The target is a DUF1659 domain-containing protein from Schleiferilactobacillus: MNKVWLSSSIAFTLENESYKDGELTRRFQNIAEDATPEDIQAVGNALKALHAGDVIADTILTTQSHIG

The starting antibody Fv, with heavy (HC) and light (LC) chains each numbered sequentially: VH: EVQLVQSGAEVKKPGESLKISCKGSGYDFTYSSIGWVRQMPGKGLEWMGIIYMLDLDTRYSPSFQGQVTISADKSITTAYLQWSSLKASDTAMYYCARGTPGIRSALEHWGQGTLVTVSS VL: DIVMTQTPLSSPVTLGQPASISCRSSQSLLRTDGSTLLYWLQQRPGQPPRLLIYEVSKRFSGVPDRFSGSGAGTDFTLKISRVEAEDVGVYYCMQRNKGRYTFGGGTKVEIK

All structures and mutation effects described here come from computational prediction rather than measurement.

The first candidate combines LC T32L in CDR-L1 with LC R96S in CDR-L3 and is computed to be unfavorable. One mutation makes a small polar side chain larger and hydrophobic, and the other removes a positive charge. Neither this antibody nor the starting one docks convincingly, so contacts cannot explain the difference.

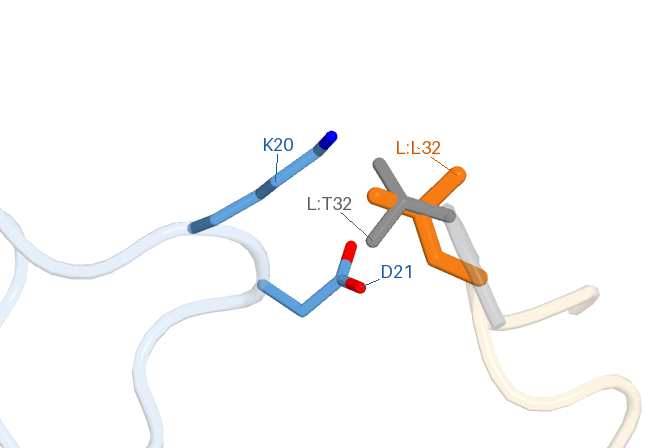
LC T32L with target K20 and D21, the old side chain in gray, the new in orange and the target residues in blue. Here and below, any dashes link polar atoms that lie close in one sampled model; the text goes by what most predictions agree on, which may be fewer bonds.

HC Y52W with LC G99K comes out behind the starting design in the prediction. The pair enlarges an aromatic ring in CDR-H2 and puts a long cationic side chain into CDR-L3, again without a reliable binding mode to interpret.

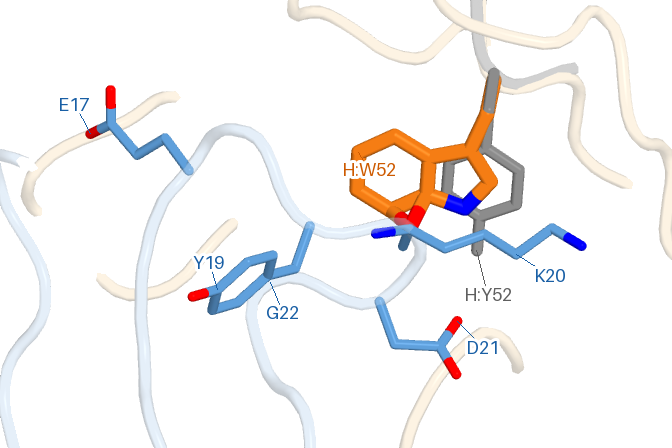
HC Y52W with target E17, Y19, K20, D21 and G22, the old binder superposed on the new pose.

Pairing HC Y31D with LC R31G is also computed to be unfavorable. CDR-H1 trades a ring for a carboxylate and CDR-L1 loses an arginine, making the antibody more negative. Its placement stays uncertain, and the starting design stands.

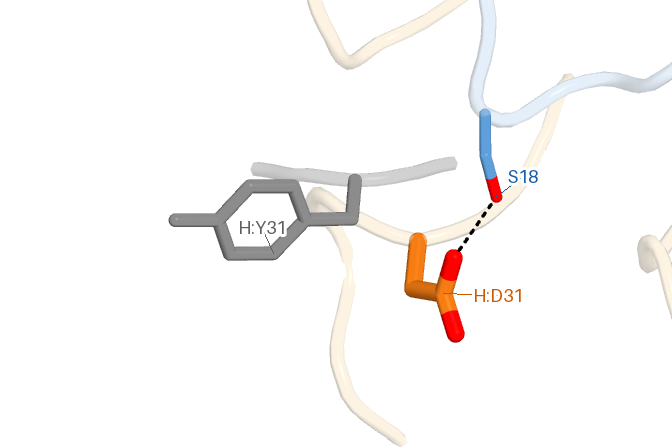
HC Y31D with target S18, the old binder superposed on the new pose.

With HC D55G and LC T32S, the next candidate comes out ahead in the prediction and becomes the best design so far. A well-defined complex now appears. LC S32 rests against target K20 and hydrogen-bonds to D21 through both backbone and side chain, while HC G55 only grazes target N45 and K48. The serine may fit that loop better than threonine, or losing the aspartate may help, but the two effects cannot be separated.

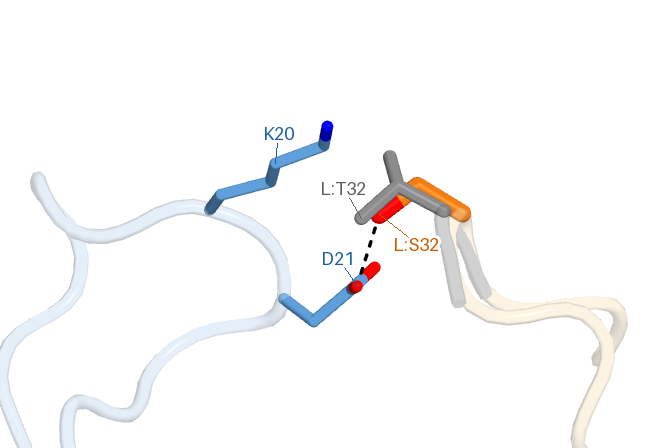
LC T32S with target K20 and D21.

Adding HC Y52R, LC D33K and LC G99N is computed to be strongly unfavorable. Beforehand, HC Y52 hydrogen-bonds to target E15 and lies against V55 and A57, whereas LC D33 and G99 merely brush target D21 and E15, respectively. Afterward the docking is uncertain. Loss of the ring is the likeliest cause, since arginine is a poor substitute on a small hydrophobic patch, even beside a glutamate.

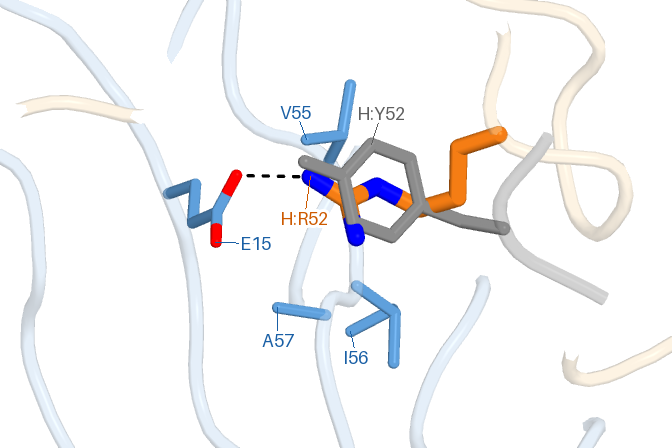
HC Y52R with target E15, V55, I56 and A57.

HC Y52G and LC S32I together come out behind in the prediction. Glycine removes the ring covering target V55 and A57, and isoleucine removes the hydroxyl that bonds to target D21. Either could explain why the complex is no longer well defined.

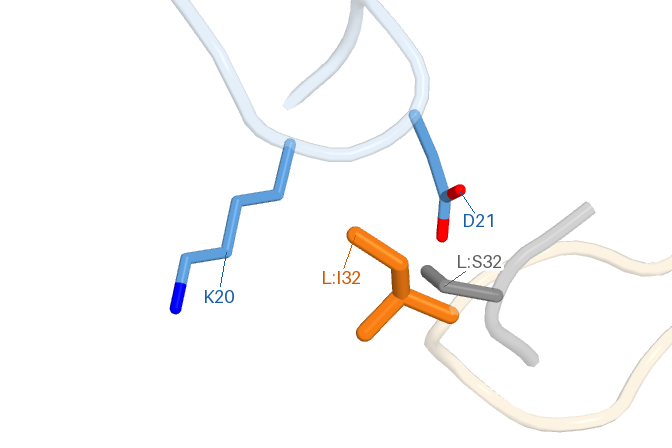
LC S32I with target K20 and D21.

The combination of HC Y52F, LC K98Y and LC G99H is computed to be roughly neutral and is not kept. HC F52 still covers target V55 and A57 but gives up the hydrogen bond to E15. LC H99 now meets target E15, including through a backbone hydrogen bond, and LC Y98 touches target E15 and E17 where lysine touches E17 and G22. This suggests that the ring at HC 52 matters more than its hydroxyl, although the LC mutations could be compensating.

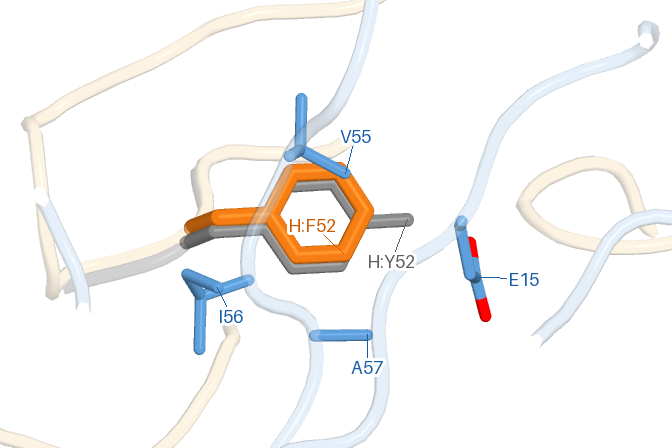
HC Y52F with target E15, V55, I56 and A57.

HC Y31N, HC G55S and LC S32I are computed to be favorable, and all three carry forward. HC S55 reaches target I56 and hydrogen-bonds to its backbone, as HC D57 now does too. That firmer hold on the strand may outweigh the losses: HC N31 only skims target D58, where tyrosine contacts P37, I40 and T59, and LC I32 retains only the backbone hydrogen bond to target D21. Since isoleucine is tolerated here, HC Y52G looks the likelier culprit in the earlier pair.

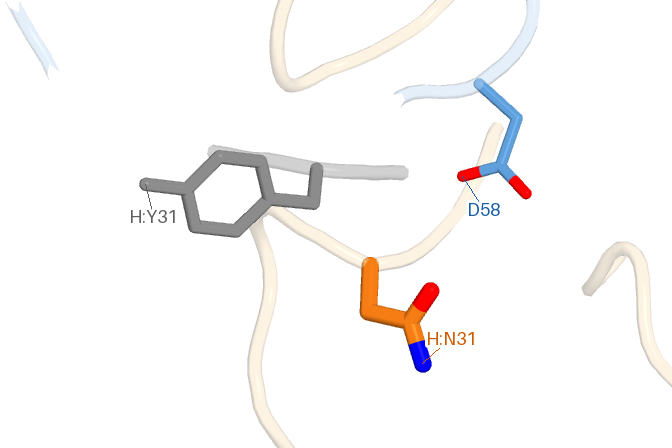
HC Y31N with target D58, the old binder superposed on the new pose.

A candidate carrying HC Y52P, LC R31T and LC D33S comes out far behind in the prediction. It has no dependable docking. Removing LC D33 should ease repulsion from target D21 and E23, but the salt bridge from LC R31 to target E23 goes too, along with the HC Y52 ring. Proline may also distort CDR-H2.

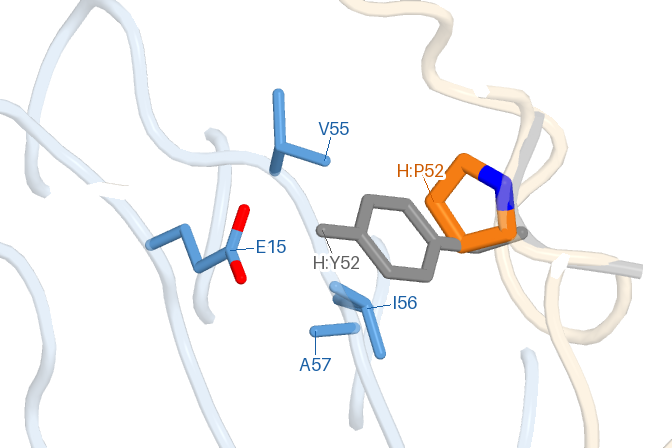
HC Y52P with target E15, V55, I56 and A57, the variant superposed on the earlier design's pose.

HC N31Y with HC G102E comes out ahead in the prediction, giving a new best design so far. In place of asparagine's glancing contact, the restored tyrosine lies against target I40, T59 and L61, a largely hydrophobic surface suited to a ring. HC E102 just reaches target I60, where glycine has no steady contact. HC T30 and P101 also gain contacts with target P37 and T59, respectively, though some LC hydrogen bonds disappear. The tyrosine is the more plausible contributor, but it is not tested alone.

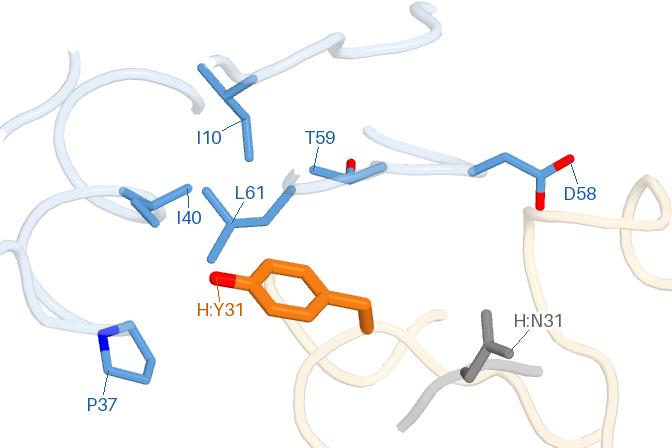
HC N31Y with target I10, P37, I40, D58, T59 and L61.

Introducing HC L54I and LC R96T is computed to be highly unfavorable. LC R96 forms salt bridges with target E15 and D58, and the short, neutral threonine holds neither. HC L54 contacts target Q41 and T59, whereas the beta-branched isoleucine sits against D58, and HC T30 and Y31 lose packing as well. Both lost charge pairing and altered shape may contribute.

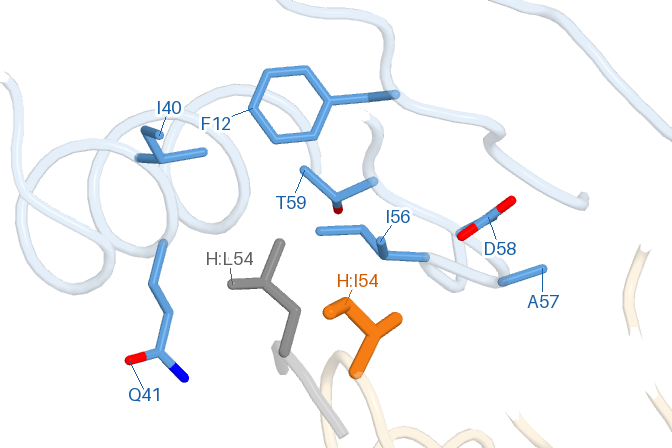
HC L54I with target F12, I40, Q41 and I56 through T59.

Next, HC S55A, LC I32S and LC R100L come out ahead in the prediction and are retained. HC A55 stays against target I56 without serine's hydrogen bond, suggesting that a small side chain is enough there. LC S32 regains its side-chain hydrogen bond to target D21. LC L100 has no steady target contact and replaces an arginine that hardly reaches target E17, so contacts say little about its role.

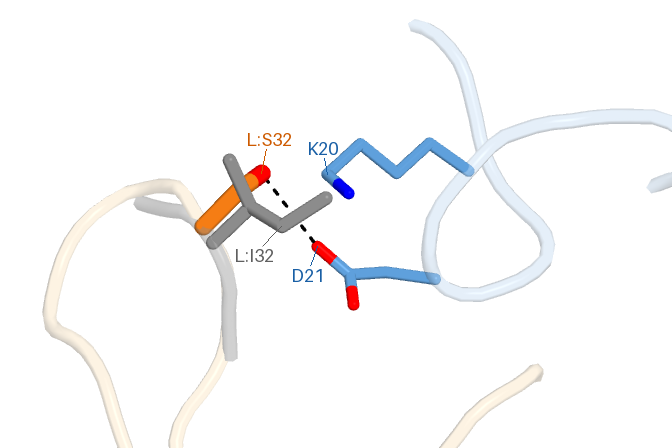
LC I32S with target K20 and D21.

With HC R59G and LC R96Y, the antibody comes out far behind the best design so far in the prediction. HC R59 pairs with target E15 and leans on V55, while LC R96 bridges target E15 and D58. Without them the placement becomes unreliable, consistent with this acidic patch needing positive partners.

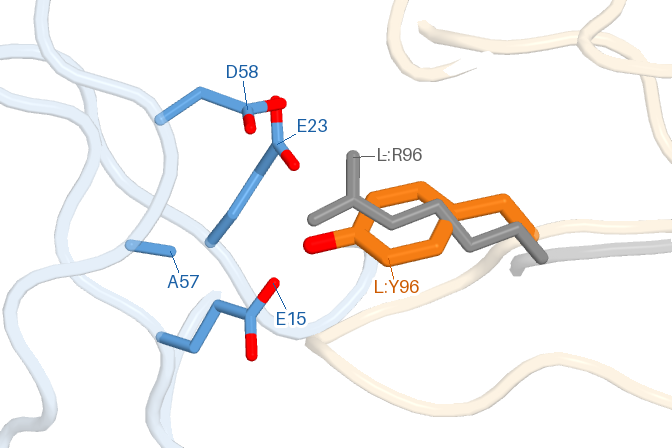
LC R96Y with target E15, E23, A57 and D58, the variant superposed on the earlier design's pose.

The set HC P101V, LC R31Y and LC K98N is computed to be unfavorable. HC V101 keeps proline's contacts with target D58 and I60 but loses T59. LC Y31 replaces the salt bridge to target E23 with hydrogen bonds to E23 and the D21 backbone, and LC N98 leaves target D21 while bonding to the G22 backbone. LC R96 also switches from target D58 to E23. The new hydrogen bonds apparently do not repay the lost charge and packing.

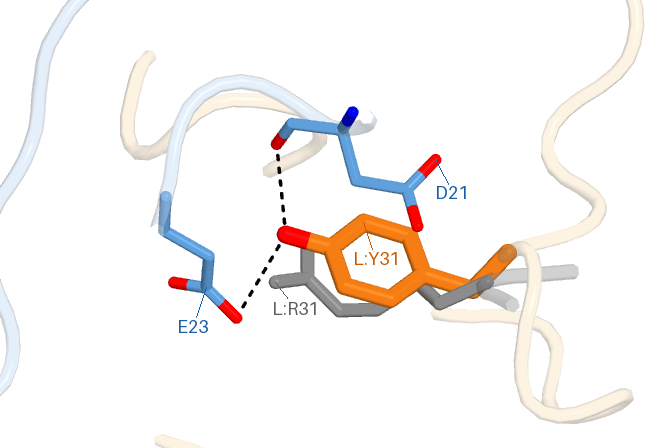
LC R31Y with target D21 and E23.

HC A55G, S105H and E108D together come out far behind in the prediction. HC G55 loses alanine's contact with target I56, HC H105 preserves serine's hydrogen bond to target D58, and neither acid at HC 108 steadily touches the target. Elsewhere, HC L54 leaves target F12 and LC R96 loses its bridge to target D58. The missing methyl or the bulkier histidine may shift the interface, though local contacts alone hardly explain so large a drop.

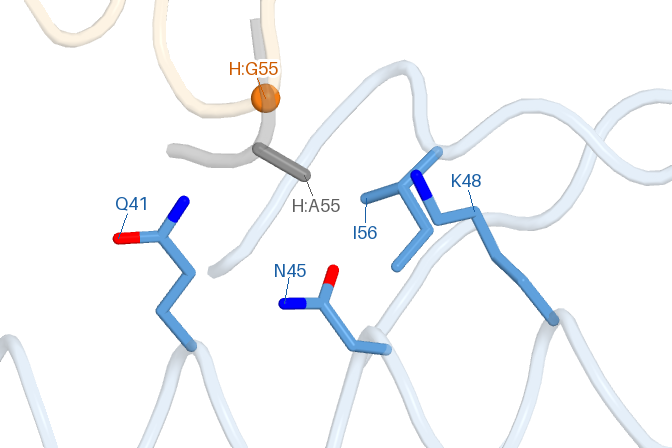
HC A55G with target Q41, N45, K48 and I56.

Combining HC Y31V, P101T and E102M is computed to be strongly unfavorable. HC V31 falls short of target I40 and T59, and HC T101 hydrogen-bonds to target D58 but gives up T59 and I60. HC M102 loses glutamate's slight touch on target I60. With HC T30 and A55 also losing contact, the likely problem is a general loosening of HC packing.

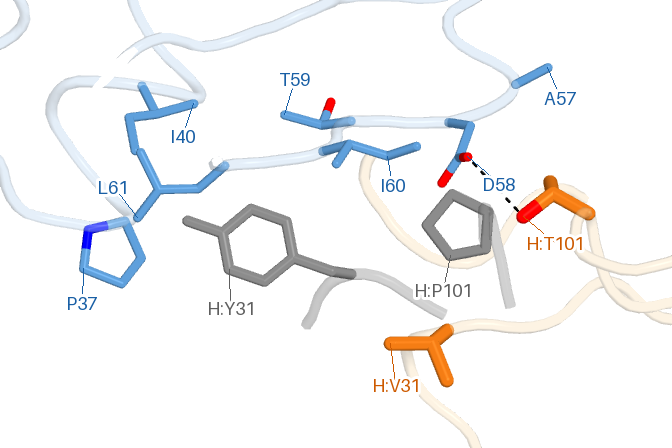
HC P101T and Y31V with target P37, I40 and A57 through L61.

The best design overall is the twelfth candidate, which differs from the start by HC D55A, HC G102E, LC T32S and LC R100L. It comes out far ahead of the start in the prediction, with a confidently modelled interface.

Its sequence is: VH: EVQLVQSGAEVKKPGESLKISCKGSGYDFTYSSIGWVRQMPGKGLEWMGIIYMLALDTRYSPSFQGQVTISADKSITTAYLQWSSLKASDTAMYYCARGTPEIRSALEHWGQGTLVTVSS VL: DIVMTQTPLSSPVTLGQPASISCRSSQSLLRSDGSTLLYWLQQRPGQPPRLLIYEVSKRFSGVPDRFSGSGAGTDFTLKISRVEAEDVGVYYCMQRNKGLYTFGGGTKVEIK

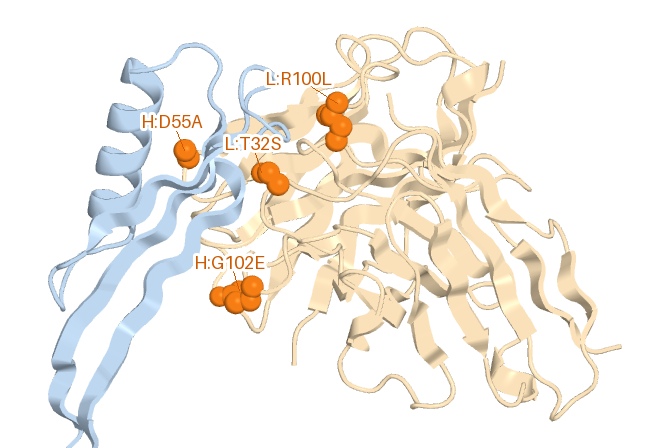
The final complex, with the target in pale blue, the binder in pale orange and side chains that differ from the start as orange spheres.

The predictions favor a binder that meets this target's acidic residues with arginines: HC R59 at target E15, LC R96 at E15 and D58, HC R104 at E23 and D58, and LC R31 at E23. Polar groups complete that network, with LC S32 bonding to target D21, HC S105 to target D58, and HC D57 to target K48 and the I56 backbone.

They also favor close packing along the target strand from V55 to I60 and the neighboring helix. That means aromatic rings at HC 52 and, preferably, HC 31, leucine at HC 54, a small side chain such as alanine at HC 55, and proline at HC 101. Because mutations come in groups, these individual preferences remain inferences. The changes to avoid, on the predicted evidence, are removing the HC 52 ring, trading salt-bridging arginines for neutral residues, and substituting beta-branched side chains at HC 54 or 101.